The starting design is an 82-residue minibinder against an endoribonuclease L-PSP family protein from Gammaproteobacteria.

Target sequence: MTTIQRKETSPRMSQAIAVNGFVFLSGQVADHLQGNIQQQTTEVLAKIEKWLAESGSDKSRLISVNIWLSDIEHFNAMNEVYEAWLGNSNQPTRACVQSALADPSYLIEAQAVALSLSA

Starting design: GLRISNASVFDAEELSDADLDEIVEAIERAREEKRNLIVLIYRRDPETGEEESDVVIIKEGKLEGMSEEDFERFLEELERRR

Modelled complex:
């Protein structure tokens, strides 16, 4: 029997799901929406790191990261934060595109998939 | 204890003096050891009510996007809160 472990479930979603050695996160956005792109990126990545840790994983186990930017002109500033966060190894696959987000004050949304540390 | 990971976000109003010491120490250690670290601290300006924030980005021990002068100002502000 496959066991699905869910973290922080609301009427619309779970923030994280662990199943069969994989960890799936919902898309993450910043809480402090007055921040610039680097500040919002930092908060988004901190949330990803938090949910991975709570799900028995960490960023060294990332498989895939999808990034949506409200304005593609933010690409370089976002990458400065992302590259510092990720480091020099264990790079996941990635897509980064411009898109309207659920609130006009969101500058970035990011969604990650990883393996658990025990897998 | 204060959890400081590769990307950490803090609310200044919730930080104790010991927490501020831990943050400063983590930043200095990352610079000395040539490691990566990102620290974001939010605070509310008491006069305007506006939310303000500072981000320190260290990549392989080097400050990114912040001058040494701005970094010293950041450290002075953290110490003044003591």
């Amino acid at each position: 029997m496959t066991t699905i472990q869910r973290k922080e479930t609301s009427p619309r979603m779970s923030q994280a799901i662990a199943v069969n050695g994989f960890v799936f996160l919902s898309g993450q956005v910043a809480d402090h929406l007055q921040g610039n792109i680097q500040q919002q990126t930092t908060e988004v990545l901190a949330k990803i790191e938090k949910w991975l840790a709570e799900s028995g994983s960490d960023k060294s186990r990332l498989i895939s990261v999808n990034i949506w930017l409200s304005d593609i002109e933010h690409f370089n500033a976002m990458n400065e934060v992302y590259e510092a966060w990720l480091g020099n190894s264990n790079q996941p696959t990635r897509a980064c595109v411009q898109s309207a987000l659920a609130d006009p004050s969101y500058l970035i949304e990011a969604q990650a998939v990883a393996l658990s540390l025990s897998a | 204890g204060l959890r400081i990971s590769n990307a950490s976000v803090f609310d200044a109003e919730e930080l104790s003096d010991a927490d501020l010491d831990e943050i400063v120490e983590a930043i200095e250690r990352a610079r000395e050891e040539k490691r990566n670290l990102i620290v974001l601290i939010y605070r509310r300006d008491p006069e305007t009510g506006e939310e303000e924030s500072d981000v320190v980005i260290i990549k392989e021990g080097k400050l990114e996007g912040m001058s040494e002068e701005d970094f010293e100002r950041f450290l002075e502000e953290l110490e003044r809160r003591r």

The binder lays three strands across a mostly helical face of the target. At the center, its Ile38 rests against the target's Thr42, Val81, Ala84 and Trp85, and its Leu40 against Gln39 and Thr42. Binder loops add polar contacts, including a salt bridge to target Glu83. All structures and binding changes described here are computed predictions, not laboratory measurements.

## Mutant 1: Ile57Arg

The swap Ile57Arg replaces a third-strand residue that only grazes the target's Gln38, Val81 and Ala84. Relative to the starting design, it reduces predicted binding. The model cannot place this mutant reliably; a long, charged side chain probably suits this partly nonpolar patch poorly.

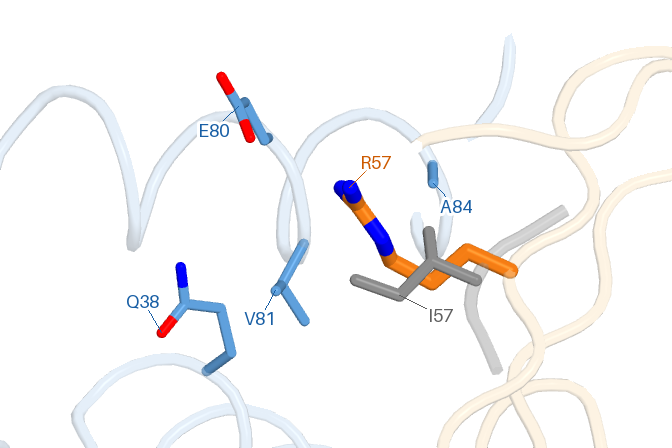
Ile57Arg, with the old side chain gray, the new one orange, and target Gln38, Glu80, Val81 and Ala84 blue. In every panel, a dashed line is a polar contact in that particular model; only those that persist from model to model count as bonds in the text.

## Mutant 2: Val9Gln, Leu40Asp, Glu51Tyr

Binder Val9 contacts target Glu43, Leu40 contacts target Gln39 and Thr42, and Glu51 contacts target His32. With Val9Gln, Leu40Asp and Glu51Tyr, predicted affinity falls. No dependable binding mode emerges. Burying a charge at position 40 is a plausible cause, though the swaps are not separated.

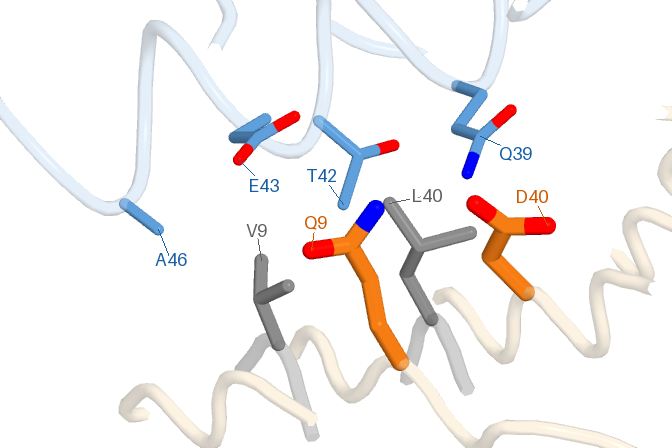
Val9Gln and Leu40Asp beside target Gln39, Thr42, Glu43 and Ala46.

## Mutant 3: Asn6His

Asn6His changes a loop residue resting against the target's Lys59. Modeling suggests that the binder gains affinity, and this mutant becomes the running best. His6 keeps that contact and hydrogen-bonds to target Glu49 through both backbone and side chain. Binder Ala7 adds a backbone bond to Glu49 too. This anchoring seems to outweigh the backbone bond lost between binder Ser53 and target Gln39.

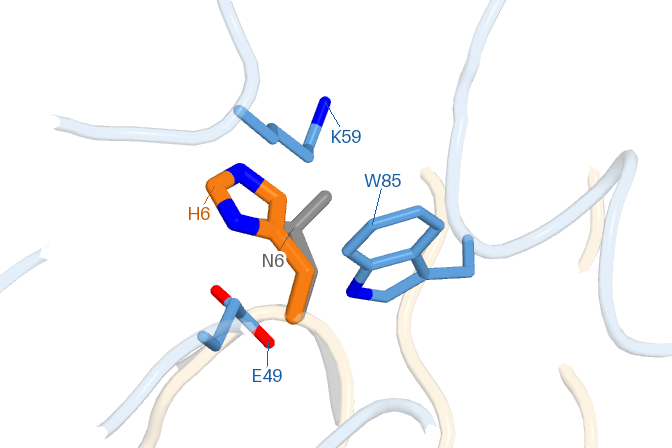
Asn6His with target Glu49, Lys59 and Trp85.

## Mutant 4: Tyr42Gln

Tyr42Gln removes a second-strand ring that lies against target His32 and hydrogen-bonds to target Glu43. It does essentially nothing to predicted binding and is not kept. Gln42 still touches His32 but lacks the Glu43 bond. Elsewhere, binder Ser53 regains its backbone bond to target Gln39, while His6 loses its packing against target Glu49. These changes may roughly cancel.

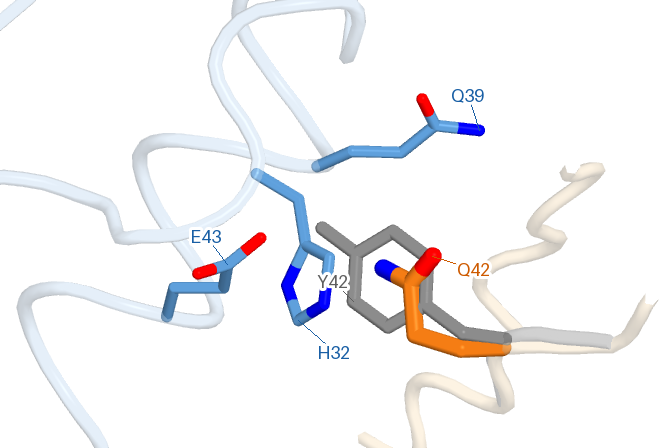
Tyr42Gln near target His32, Gln39 and Glu43.

## Mutant 5: Gly65Ile

Gly65, in a binder loop, just brushes target Glu80. The binder is modified through Gly65Ile, and its computed affinity falls. Ile65 reaches target Gln38, a new contact that does not explain the loss. The loop may need glycine's backbone freedom.

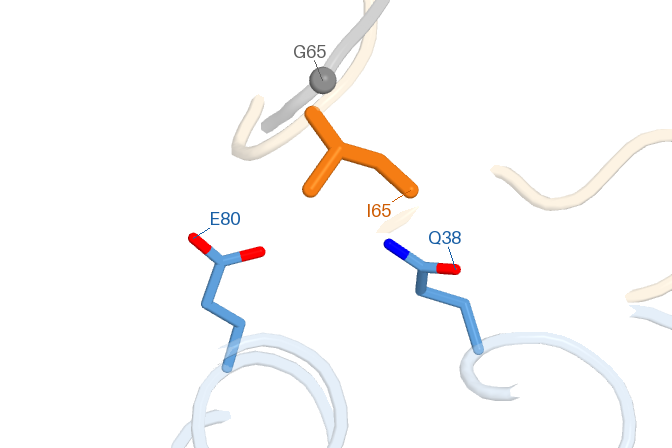
Gly65Ile with target Gln38 and Glu80.

## Mutant 6: Arg3Gln, His6Val, Glu60Ala

Arg3Gln, His6Val and Glu60Ala all lie in loops. Arg3 has no consistent partner, His6 engages target Glu49 and Lys59, and Glu60 hydrogen-bonds to target Asn88. Modeling suggests a large loss of affinity. The placement is uncertain, but neither valine nor alanine can make side-chain hydrogen bonds, so two polar attachments may weaken together.

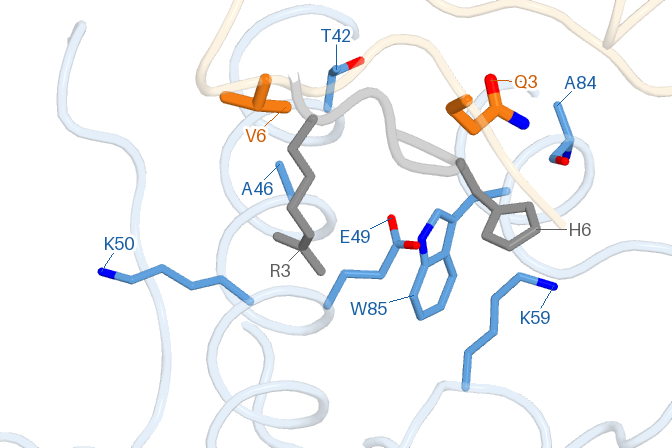
His6Val and Arg3Gln laid onto the earlier design's pose, with target residues including Glu49, Lys59 and Trp85.

## Mutant 7: Ile57Thr

Ile57Thr puts a smaller, polar side chain where isoleucine skims target Gln38, Val81 and Ala84. Relative to the running best, it sharply reduces predicted binding, leaving no trustworthy docked structure. Since arginine also fares badly, Ile57 probably supplies hydrophobic bulk that supports the binder's fold or the interface, despite its light contacts.

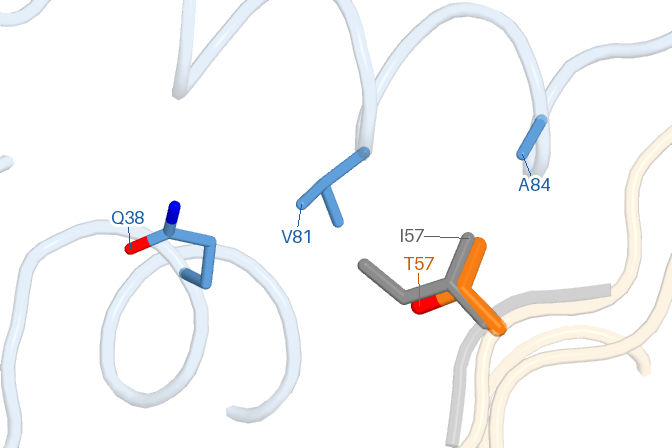
Ile57Thr beside target Gln38, Val81 and Ala84.

## Mutant 8: Tyr42Leu

Tyr42Leu replaces the binder's partner for target His32 and Glu43 with a branched hydrocarbon. Expected affinity falls steeply, and the model settles on no clear arrangement. Glutamine is tolerated here without a ring or the Glu43 bond, so leucine's shape or lack of polarity is the likelier problem.

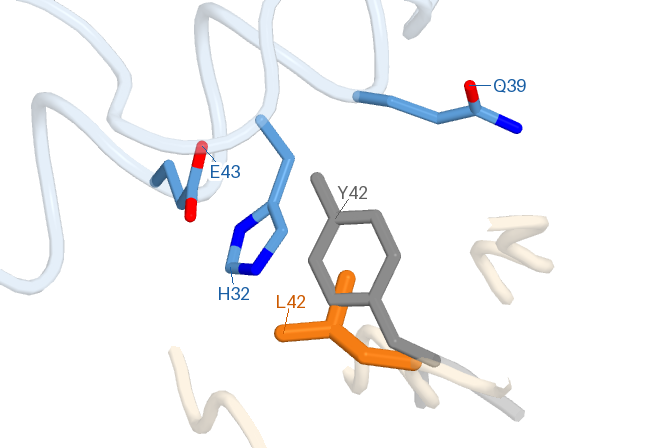
Tyr42Leu with target His32, Gln39 and Glu43.

## Mutant 9: Ser53Thr

Ser53Thr adds a methyl group to a third-strand residue that hydrogen-bonds to target Gln39. In the model, the binder loses affinity. Yet Thr53 keeps the bond and also presses against Gln39, while binder Ser5 gains contact with target Glu49. The contacts do not account for this result.

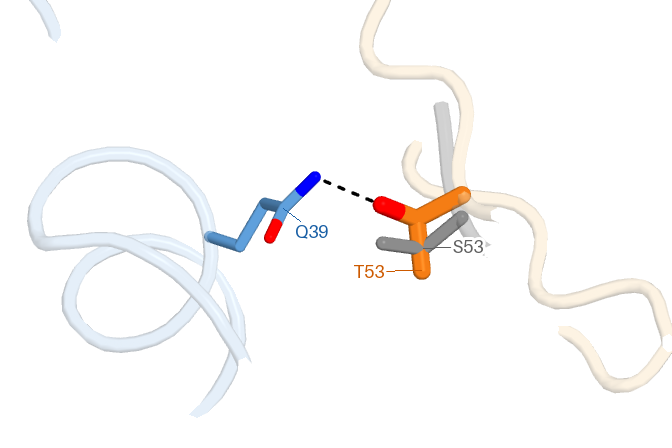
Ser53Thr next to target Gln39.

## Mutant 10: Val55Leu

Val55Leu lengthens a third-strand side chain that sits against target Gln39. The swap improves predicted binding and joins Asn6His in the running best. Leu55 now contacts target Gln38 and Thr42 instead. Its longer reach probably fills space beside binder Ile38 and Leu40, which also meet Thr42.

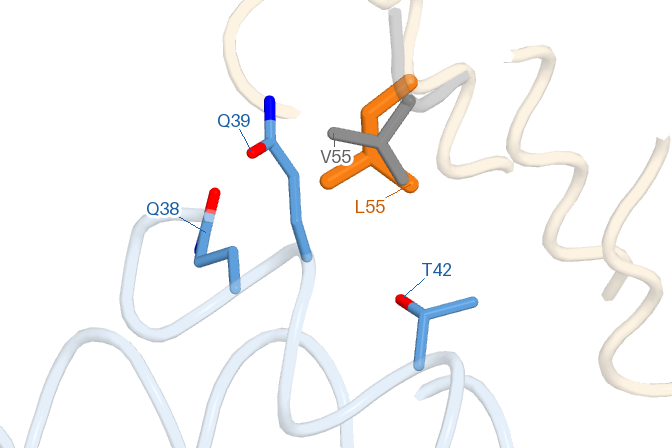
Val55Leu with target Gln38, Gln39 and Thr42.

## Mutant 11: Leu40Asn, Tyr42Glu, Glu64Tyr

Binder Leu40 covers target Gln39 and Thr42, Tyr42 engages target His32 and Glu43, and Glu64 sits near the like-charged target Glu80. With Leu40Asn, Tyr42Glu and Glu64Tyr, computed affinity drops heavily. The complex cannot be modeled with confidence. Lost nonpolar packing at position 40 and an acid facing Glu43 could both contribute.

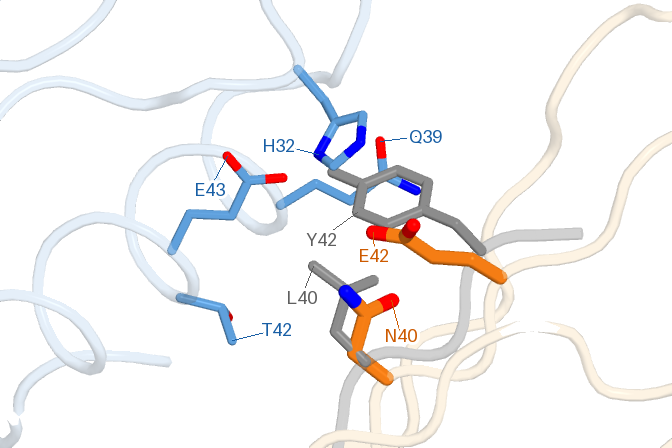
Tyr42Glu and Leu40Asn near target His32, Gln39, Thr42 and Glu43.

## Mutant 12: Lys34Gly, Ser53Pro, Glu64Val

This mutant combines Lys34Gly, Ser53Pro and Glu64Val. Loop residue Lys34 makes no lasting target contact, Ser53 hydrogen-bonds to target Gln39, and Glu64 lies near target Glu80. Modeling suggests a gain in affinity, and all three swaps enter the running best. Pro53 trades the hydrogen bond for packing against Gln39, Val64 rests on Glu80, and Gly34 remains unengaged. Relief of charge repulsion is a plausible reason, but no single swap can be credited.

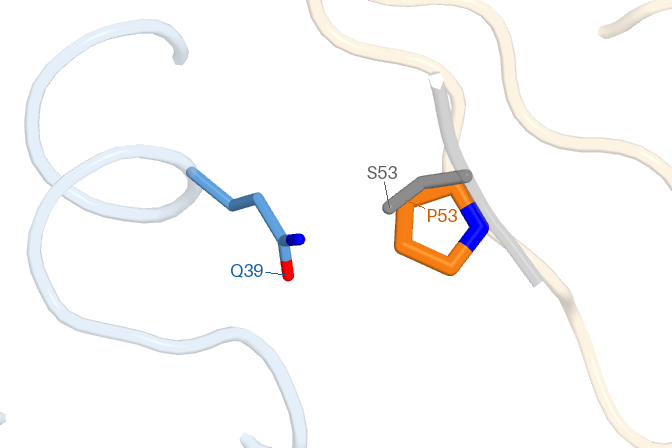
Ser53Pro beside target Gln39.

## Mutant 13: Asp11Asn, Glu77Arg, Glu79Arg

Asp11Asn in the first strand, with Glu77Arg and Glu79Arg in the second helix, removes three acids that have no regular target partners. Together they reduce predicted binding. Asn11 only brushes target His32 and neither arginine engages, so contacts offer little explanation. The shift toward positive charge might disturb the binder itself.

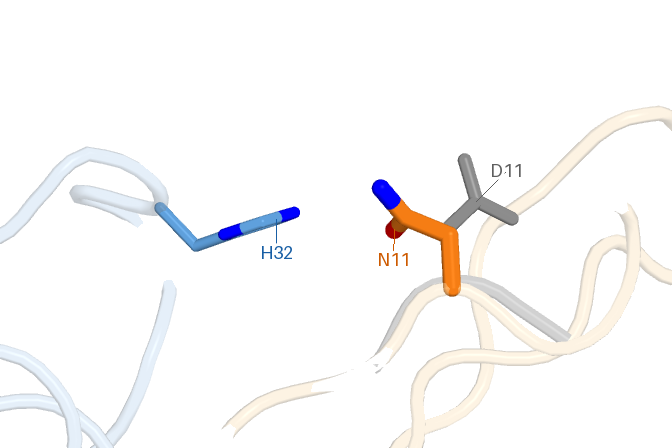
Asp11Asn near target His32.

## Mutant 14: His6Leu, Leu40Asn, Glu60Gln

Binder His6 meets target Glu49 and Lys59, Leu40 meets target Gln39 and Thr42, and Glu60 bonds to target Asn88. After His6Leu, Leu40Asn and Glu60Gln, expected affinity falls a long way. Leu6 touches target Lys59 and Trp85 but holds Glu49 only through the backbone. Asn40 keeps its neighbors and adds a bond to Gln39, while Gln60 scarcely reaches Asn88. Binder Tyr42 and Glu51 also lose their bonds to target Glu43 and His32, respectively. This widespread loss of hydrogen bonds is the likely cost.

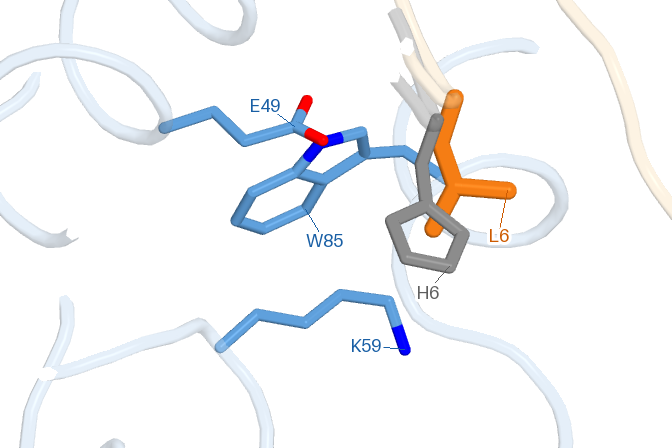
His6Leu with target Glu49, Lys59 and Trp85.

## Mutant 15: Ile27Leu

Ile27Leu alters a first-helix residue away from the interface. Modeling suggests that the binder retains its affinity, and the running best is unchanged. Leu27 also stays clear of the target, and such a similar side chain presumably preserves the fold.

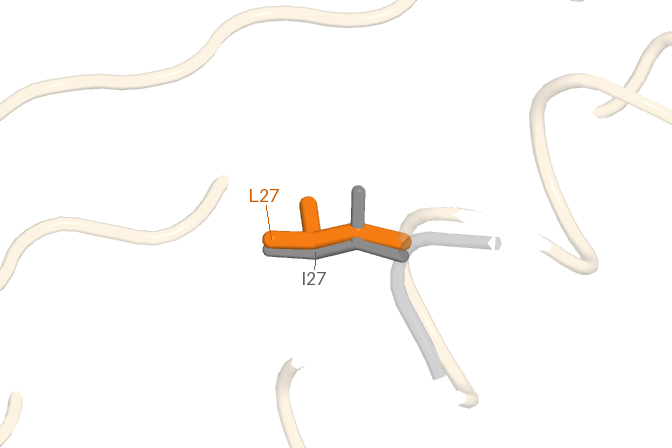
Ile27Leu, with no target residue close enough to draw.

## Mutant 16: Ala7Ile, Tyr42Ala, Lys59Leu

Binder Ala7 sits against target Leu45 and Ala46, with a backbone bond to Glu49. Tyr42 engages target His32 and Glu43, and the binder's own Lys59 pairs with target Glu83 and touches Ala84. Combining Ala7Ile, Tyr42Ala and Lys59Leu greatly reduces predicted binding. Without a reliable structure, crowding at position 7, lost contacts at 42 and the missing salt bridge all remain possible causes.

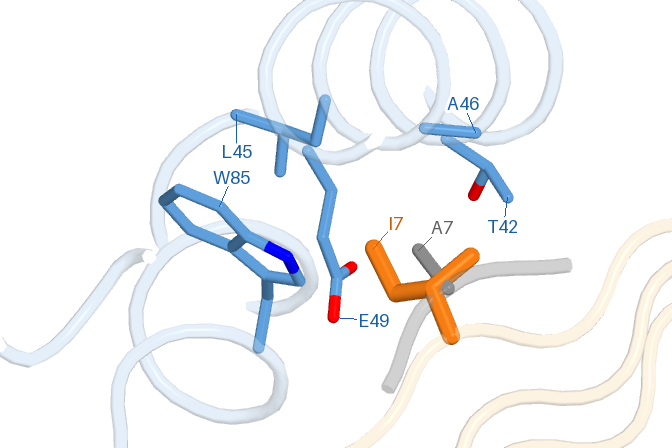
Ala7Ile with target Thr42, Leu45, Ala46, Glu49 and Trp85.

## What the target wants

The best design is mutant 12, carrying Asn6His, Lys34Gly, Ser53Pro, Val55Leu and Glu64Val. It is predicted to bind far better than the start, with a confidently modeled interface.

Final design: GLRISHASVFDAEELSDADLDEIVEAIERAREEGRNLIVLIYRRDPETGEEEPDLVIIKEGKLVGMSEEDFERFLEELERRR

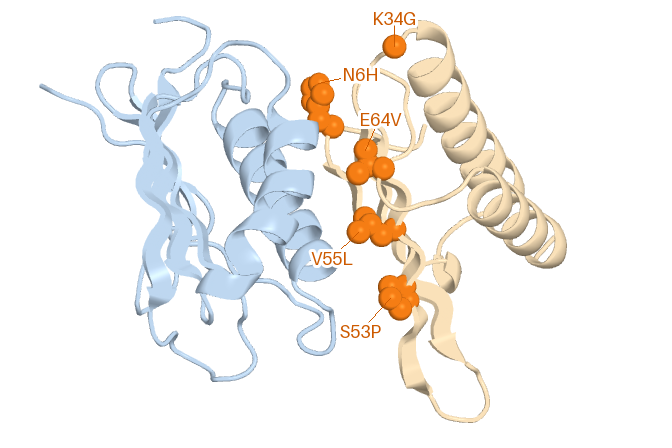
The final complex, with the target pale blue, the binder pale orange, and side chains that differ from the start as orange spheres.

The predictions favor a nonpolar center, with binder Val9, Ile38, Leu40 and Leu55 gathered around target Thr42 and isoleucine retained at position 57. Of these, only positions 55 and 57 are tested alone.

Around that center, they favor histidine at binder position 6, bonding to target Glu49 alongside the Ala7 backbone, and tyrosine or glutamine at 42, facing target His32. The best design also has polar links from binder Asn36, Glu51, Lys59 and Glu60 to the target's Ala84 backbone, His32, Glu83 and Asn88, respectively. Gly34, Pro53 and Val64 are supported only as a set, which removes an acid near target Glu80.

The predictions argue against arginine or threonine at binder position 57, leucine at 42, threonine at 53 and isoleucine at 65. They also disfavor the combinations that make position 40 polar, strip several peripheral bonds at once, or shift the binder strongly toward positive charge.